The target is a pyridoxamine 5'-phosphate oxidase family protein from Nocardia, possibly a single domain of it.

Target sequence: MGKRVVGTGSESSGDPRALSLVAALELLGYASAGRLIYIRHALPTLHPAGHLLEGGDLIVFLAATASLGPQRQVVSYQADPLDPATGLRWCVLVTGISNEITDPAEQRHYRTVMPLVAGARPRLLRIHPELAERIADLDGVNER

Starting nanobody (VHH), numbered sequentially along the chain: EVQLVESGGGLVQAGGSLRLSCVASGIPFDNALMAWYRQPPGNERDWVATIFRDYAEYADSVKGRFTVSRDNAKNTLYLQMNSLEPEDTATYYCWDARNMIWGQGTLVTVSS

Predicted structure:
């Protein structure tokens, strides 16, 4: 997965916002919550969500009442992991195609292992990441 | 700085065609998640089409008539609109997920 930036040179250099998928997923592993961004049906919507990582995929869980539209769609997921080694907080955006997880065995598996989201039976999405980037710094958040 | 500028709107008769452009500056354009929306007079803004890499998706009301595409060398997103009907009259906006920004819009008026 690659992206081009303004300037000369090979893939992934030059854009201060560029982030490898491996690095993005590693950082997301330090957080359990974020926001899903989806754009079909209405205005672009940010919805609170939890997540976990499996096999290079991002598994996202949402309230059952989320207004997310058709199952397959392009979405983005944003989170603000704190890197425990450095104490620095990142703001990470991952974009890819989502599919709702409807197989009962997979649903049971993820409900067993997911970080806690209260009580309700959440909707479960699998996102196959295709693009990752660091978005603008949070207000002075490079704490050390 | 990041900016999106739409163009190509105008007056067209029903059954006609238009191609809208959205030129992006200040961002890497290739493969980004972008979309077209439209706002009919007096109504809410509605989703029209999505593009991400080589994936495109359309609202049911425009499927088969509209085609979204992009030219990464020109940092330009396109919306080809064919078989236009009066219900397609709206201000059309492009939107960028990376920066959560809108263009200023371009007005399309379809007369019968």

All structures here are computed, so every effect on binding is a prediction, not a measurement.

## Variant 1

p.Leu33Pro/p.Tyr55Leu/p.Tyr58Ser leaves the nanobody a much weaker predicted binder than the starting design, which remains the parent sequence. In the parent, Leu33 of CDR1 rests against the target's Ile39, Val74 and Thr95, a largely nonpolar patch of strand residues. Tyr55 of CDR2 also leans on that Val74, while Tyr58 has no steady partner.

The variant cannot be placed reliably on the target, so its new contacts are unknown. Proline shortens the reach of position 33 and constrains the backbone, and leucine removes the broad ring at 55. Either could disturb the packing around the target's Val74.

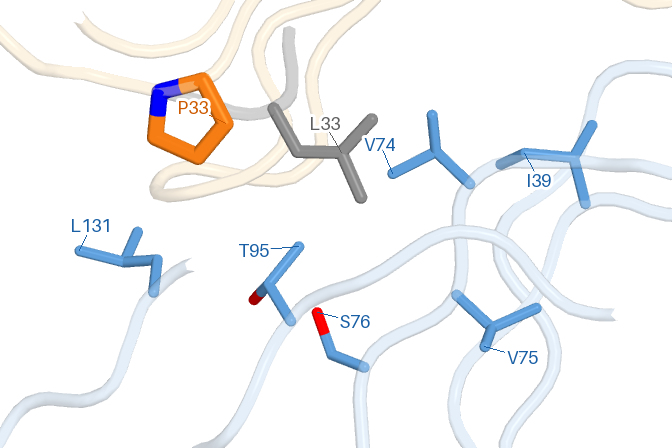
Close-up of p.Leu33Pro near target Ile39, Val74 and Thr95, with the old side chain in gray, the new one in orange and target residues in blue. Here and below, any dashes link polar atoms that lie close in one sampled model; only those that persist from model to model count as bonds in the text.

## Variant 2

The predicted interface for p.Asp30Glu/p.Leu33Glu/p.Arg98His is likely far worse than that of the parent sequence. No dependable pose emerges. The parent's Asp30 makes no lasting contact, but Arg98 in CDR3 lies against the target's Glu133 and forms a salt bridge with it. Histidine is shorter and mostly neutral, so it would struggle to keep that bridge. Glutamate at 33 would meanwhile bring a charge to the nonpolar patch that leucine covers. Both are plausible costs, and this variant cannot separate them.

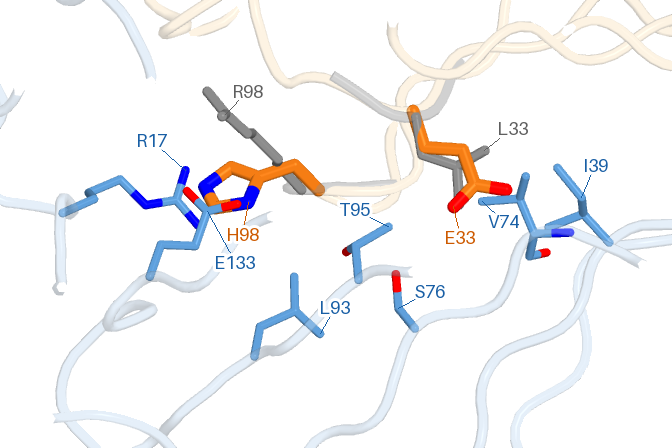
Close-up of p.Arg98His and p.Leu33Glu laid onto the parent's pose, with target Ile39, Val74, Thr95 and Glu133.

## Variant 3

The modeling suggests that p.Asp30Thr/p.Phe52Tyr greatly loosens binding relative to the parent sequence. Phe52 in CDR2 fits against the target's Val74, Thr95, Gly96, Glu130 and Leu131. Tyrosine adds only a hydroxyl, but in a snug site that group needs both room and a hydrogen-bond partner. It may find neither here, although the variant's position is too uncertain to show this, and the change at binder position 30 could also contribute.

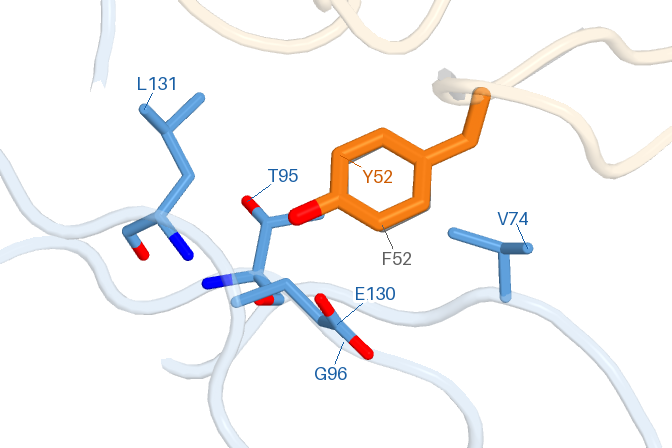
Close-up of p.Phe52Tyr laid onto the parent's pose, with target Val74, Thr95, Gly96, Glu130 and Leu131.

## Variant 4

When p.Phe52Leu/p.Tyr55Trp/p.Tyr58Arg is modeled, the complex is strongly destabilized and has no well-defined arrangement. All three replacements fall in CDR2, and two alter rings that share the target's Val74. Leucine keeps position 52 hydrophobic but lacks the flat face of phenylalanine, while tryptophan adds bulk at 55. This surface may depend on shape as well as hydrophobicity. The effect of the added charge at 58 is unknown.

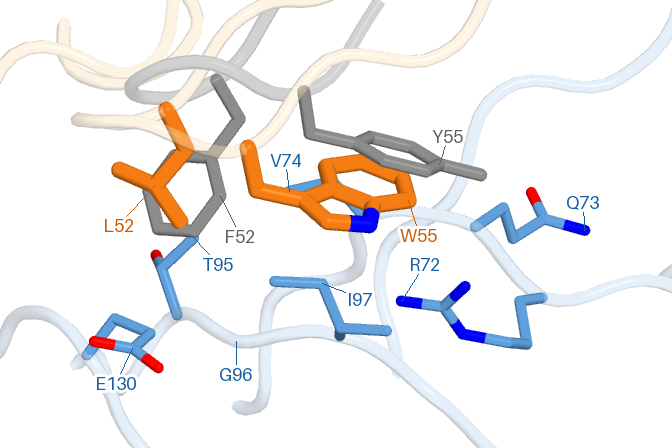
Close-up of p.Phe52Leu and p.Tyr55Trp, with target Gln73, Val74, Thr95 and Glu130.

## Variant 5

p.Pro28Asp/p.Tyr55Trp/p.Met100Gln gives what is expected to be a far weaker binder than the parent sequence. In the parent, Pro28 of CDR1 touches Asp15 in a target loop, and Met100 of CDR3 nestles against the target's Ile37 and Leu46. The variant has no trustworthy pose, but the chemistry suggests several problems. Aspartate at 28 would face another negative charge, and glutamine at 100 would set a polar amide against two hydrocarbon side chains. The larger ring at 55 may again be hard to accommodate.

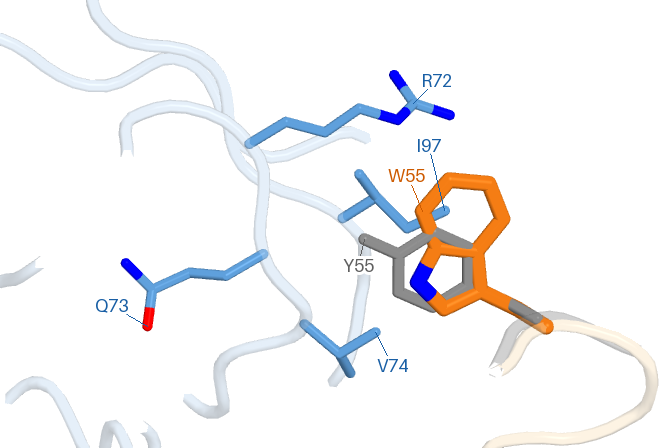
Close-up of p.Tyr55Trp laid onto the parent's pose, with target Arg72, Gln73, Val74 and Ile97.

## Variant 6

With p.Asn31Ala/p.Arg98Lys, the computed interface is likely much poorer than the parent's, and the binder's placement becomes uncertain. The parent's Asn31 has no steady contact, which draws attention to the salt bridge between binder Arg98 and target Glu133. Lysine keeps the charge but lacks arginine's reach and its flat guanidinium group, which can donate paired hydrogen bonds. Charge alone may therefore be insufficient, though alanine at 31 could also alter the shape of CDR1.

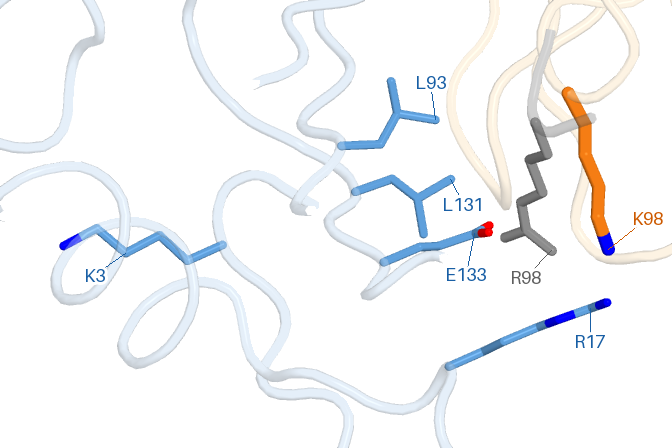
Close-up of p.Arg98Lys, with target Arg17, Leu93, Leu131 and Glu133.

## Variant 7

Compared with the parent sequence, p.Arg53His/p.Tyr58Asn is predicted to loosen binding sharply. Arg53 in CDR2 forms a salt bridge with the target's Glu130, beside the site occupied by binder Phe52. A short, largely uncharged histidine is unlikely to maintain it, although no reliable pose is available to check. Binder Tyr58 has no consistent target contact, so any cost of replacing it would probably be indirect.

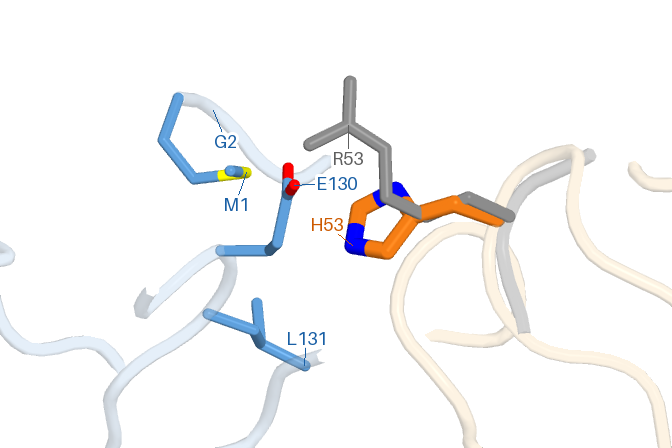
Close-up of p.Arg53His laid onto the parent's pose, with target Glu130 and Leu131.

## Variant 8

Modeling p.Tyr55Trp/p.Glu57Lys yields a much less stable complex than the parent's, with no settled binding position. Glu57 in CDR2 pairs with Arg40 in a target loop, and lysine would turn that attraction into repulsion. However, tryptophan at 55, next to the target's Val74, has now appeared in three poorly performing variants, so the charge reversal cannot take the blame alone.

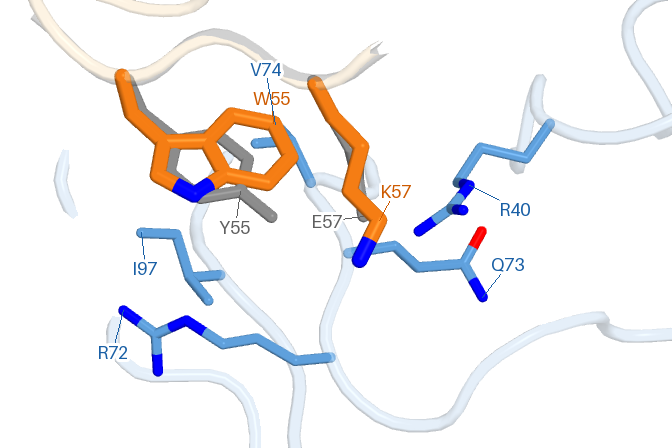
Close-up of p.Tyr55Trp and p.Glu57Lys laid onto the parent's pose, with target Arg40, Arg72 and Val74.

## Variant 9

p.Arg53Thr/p.Arg98Phe makes the nanobody a far weaker binder in the prediction, and the parent sequence stands. The replacements remove both arginines that pair with the target's Glu130 and Glu133. Threonine is short and neutral, and phenylalanine offers nonpolar surface but no complement to a carboxylate. Losing both bridges may explain why the variant finds no convincing pose.

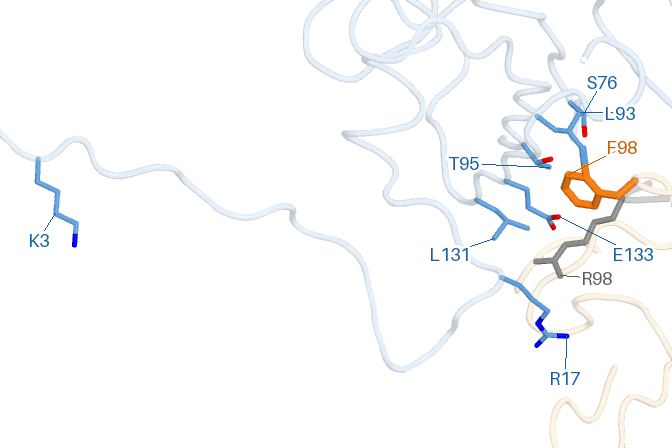
Close-up of p.Arg98Phe, with target Arg17, Leu93, Thr95 and Glu133.

## Variant 10

The predicted interface for p.Asp30Ser/p.Asn31Arg/p.Glu57Gln is likely better than that of the parent sequence. Binder Ser30, like the aspartate before it, has no steady partner. Arg31 just reaches the target's Leu131, where asparagine made no regular contact. Gln57 gives up the salt bridge with target Arg40 and instead grazes target Arg72 and Val74, so that bridge appears dispensable.

Elsewhere, binder Leu33 gains contact with target Val75, now sitting on Val74 and Val75, and framework Tyr37 picks up target Ala42. Removing two negative charges and adding a positive one may suit the acidic side of the site, but no single replacement can be credited. All three are carried forward in the new parent sequence.

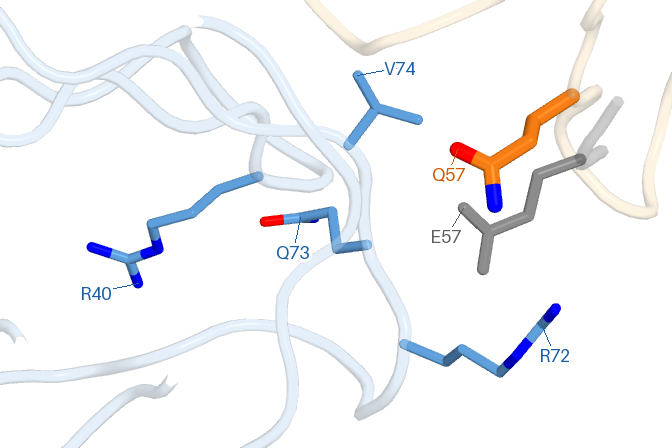
Close-up of p.Glu57Gln, with target Arg40, Arg72, Gln73 and Val74.

## Variant 11

The calculation suggests that p.Leu33Met/p.Phe52Tyr loosens binding greatly relative to the new parent. In that parent, Leu33 covers target Val74 and Val75, and Phe52 meets target Val74, Thr95, Glu130 and Leu131. Methionine is still hydrophobic but longer and more flexible, and tyrosine again brings its hydroxyl. The variant cannot be positioned with any certainty, which hints that this neighborhood tolerates even conservative changes poorly.

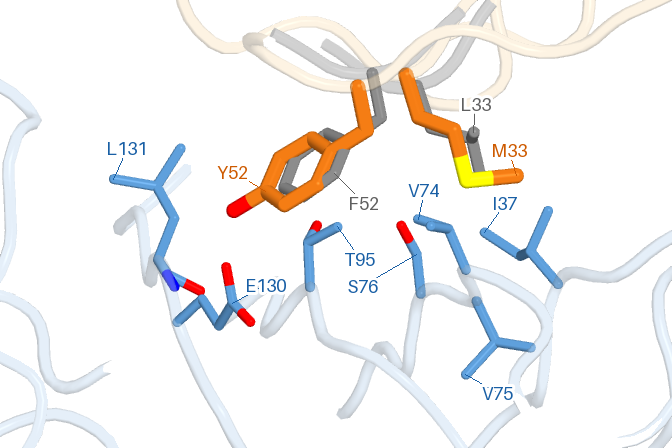
Close-up of p.Phe52Tyr and p.Leu33Met, with target Val74, Val75, Thr95 and Leu131.

## Variant 12

When p.Leu33Ile/p.Arg98Asp/p.Asn99Leu is modeled, the complex is heavily destabilized and its geometry is unresolved. The parent's Arg98 lies along target Leu93 as well as bridging to Glu133. Aspartate would be too short for that packing and would repel the glutamate. Isoleucine at 33 branches closer to the backbone than leucine and may fit target Val74 and Val75 less well. Binder Asn99 has no steady contact to lose.

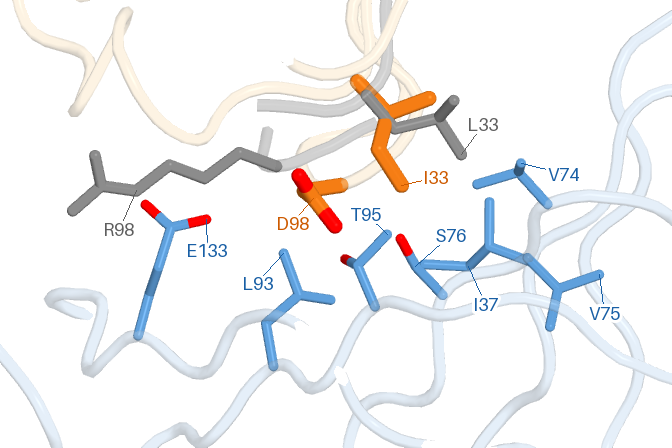
Close-up of p.Leu33Ile and p.Arg98Asp laid onto the parent's pose, with target Val74, Val75, Leu93 and Glu133.

## Variant 13

p.Phe52Tyr/p.Asn99Thr leaves a predicted binder much weaker than the parent sequence, again without a credible pose. Since binder Asn99 does not steadily touch the target, suspicion falls on the ring at 52, between target Val74, Thr95, Glu130 and Leu131. Tyrosine there has now fared badly alongside three different replacements. It is never tested alone, but a poorly accommodated hydroxyl is the simplest shared explanation.

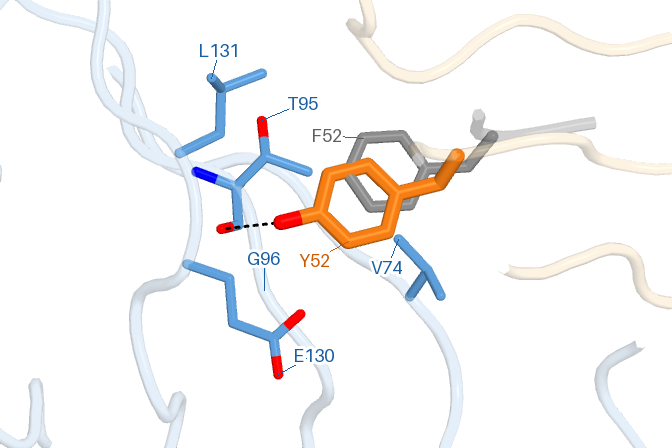
Close-up of p.Phe52Tyr, with target Val74, Thr95, Gly96, Glu130 and Leu131.

## Variant 14

For p.Phe29Val/p.Ala56Thr, the computed interface is likely far better than that of the parent sequence. Neither position 29 in CDR1 nor 56 in CDR2 makes a steady target contact, before or after, so their own contacts do not explain the gain. Nearby, however, binder Arg31 now forms a salt bridge with target Asp15. The smaller residue at 29 may let CDR1 settle differently, or threonine may adjust CDR2, but the two effects cannot be separated. Both replacements join the parent sequence.

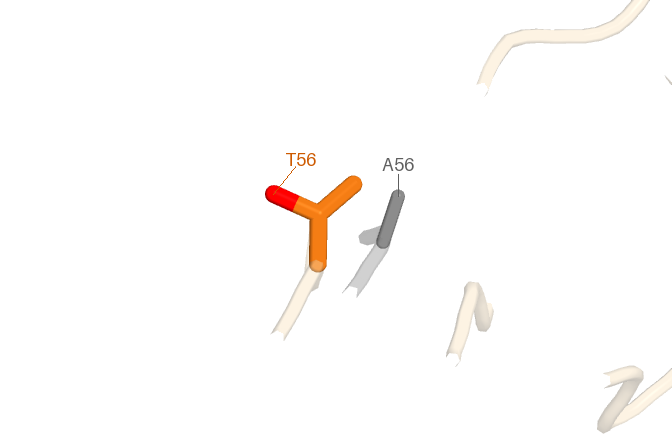
Close-up of p.Ala56Thr, with no target residue near enough to be drawn.

## Variant 15

The model suggests that p.Gly26Glu/p.Arg31Lys/p.Gln57Arg substantially loosens binding, so the parent sequence is kept. In the parent, Arg31 both bridges to target Asp15 and lies against target Leu131, and lysine may not manage both roles. Gln57 rests on target Gln73, and arginine would bring a positive charge to a region near target Arg40 and Arg72. Gly26 has no regular contact, though replacing it could restrict CDR1. With no reliable pose, these remain inferences.

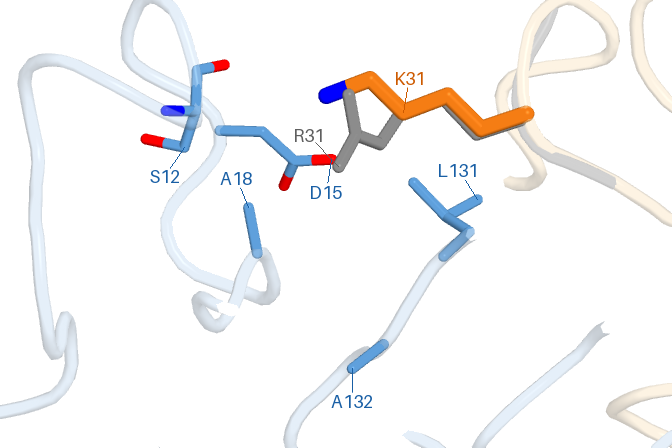
Close-up of p.Arg31Lys laid onto the parent's pose, with target Asp15, Ala18 and Leu131.

## The resulting design

The best design is variant 14, which carries p.Phe29Val/p.Asp30Ser/p.Asn31Arg/p.Ala56Thr/p.Glu57Gln. It is predicted to bind far better than the starting design, although its modeled interface is only moderately confident.

Final sequence: EVQLVESGGGLVQAGGSLRLSCVASGIPVSRALMAWYRQPPGNERDWVATIFRDYTQYADSVKGRFTVSRDNAKNTLYLQMNSLEPEDTATYYCWDARNMIWGQGTLVTVSS

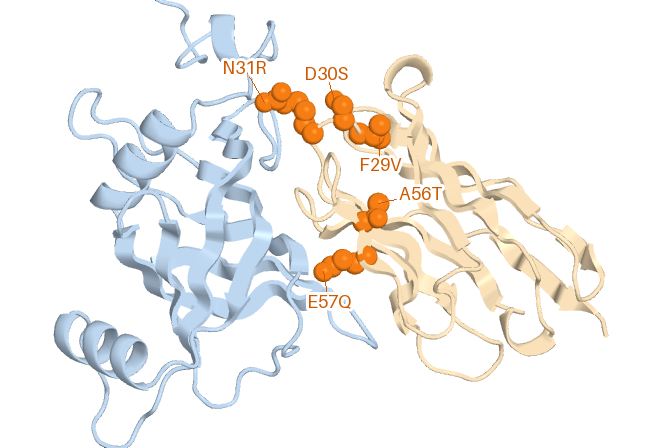
The whole final complex, with the target in pale blue, the binder in pale orange and side chains that differ from the start as orange spheres.

## What the target wants

The predictions favor closely fitted hydrophobic side chains on the target's strands. Binder Leu33 covers target Val74 and Val75, Phe52 sits among target Val74, Thr95, Glu130 and Leu131, and Tyr55 adds a ring beside that Val74. In CDR3, Trp95 and Met100 share the patch formed by target Ile37, Ile39, Pro44 and Leu46.

Framework aromatics extend the interface. Binder Tyr37, Trp47 and Trp102 line the target stretch from Ile39 to Pro44, with Tyr37 hydrogen-bonding to the backbone of target Arg40 and Trp47 pairing backbone to backbone with target His41. These three and Trp95 are never varied, so the case for them rests on modeled contacts alone.

The models also favor arginine opposite the target's acidic residues: binder Arg31 with Asp15, Arg53 with Glu130 and Arg98 with Glu133. Arg98 keeps its bridge despite lying close to the target's positively charged Arg17. Neutral glutamine suits binder position 57, and Val29, Ser30 and Thr56 accompany the predicted gains without steady contacts of their own.

The predictions argue against lysine or other substitutes for the three arginines, positive charge at 57, a polar residue at 100, and reshaping the side chains at 33, 52 or 55, even as subtly as adding a hydroxyl to Phe52. Every variant combines replacements, so these preferences are patterns across variants, not isolated effects.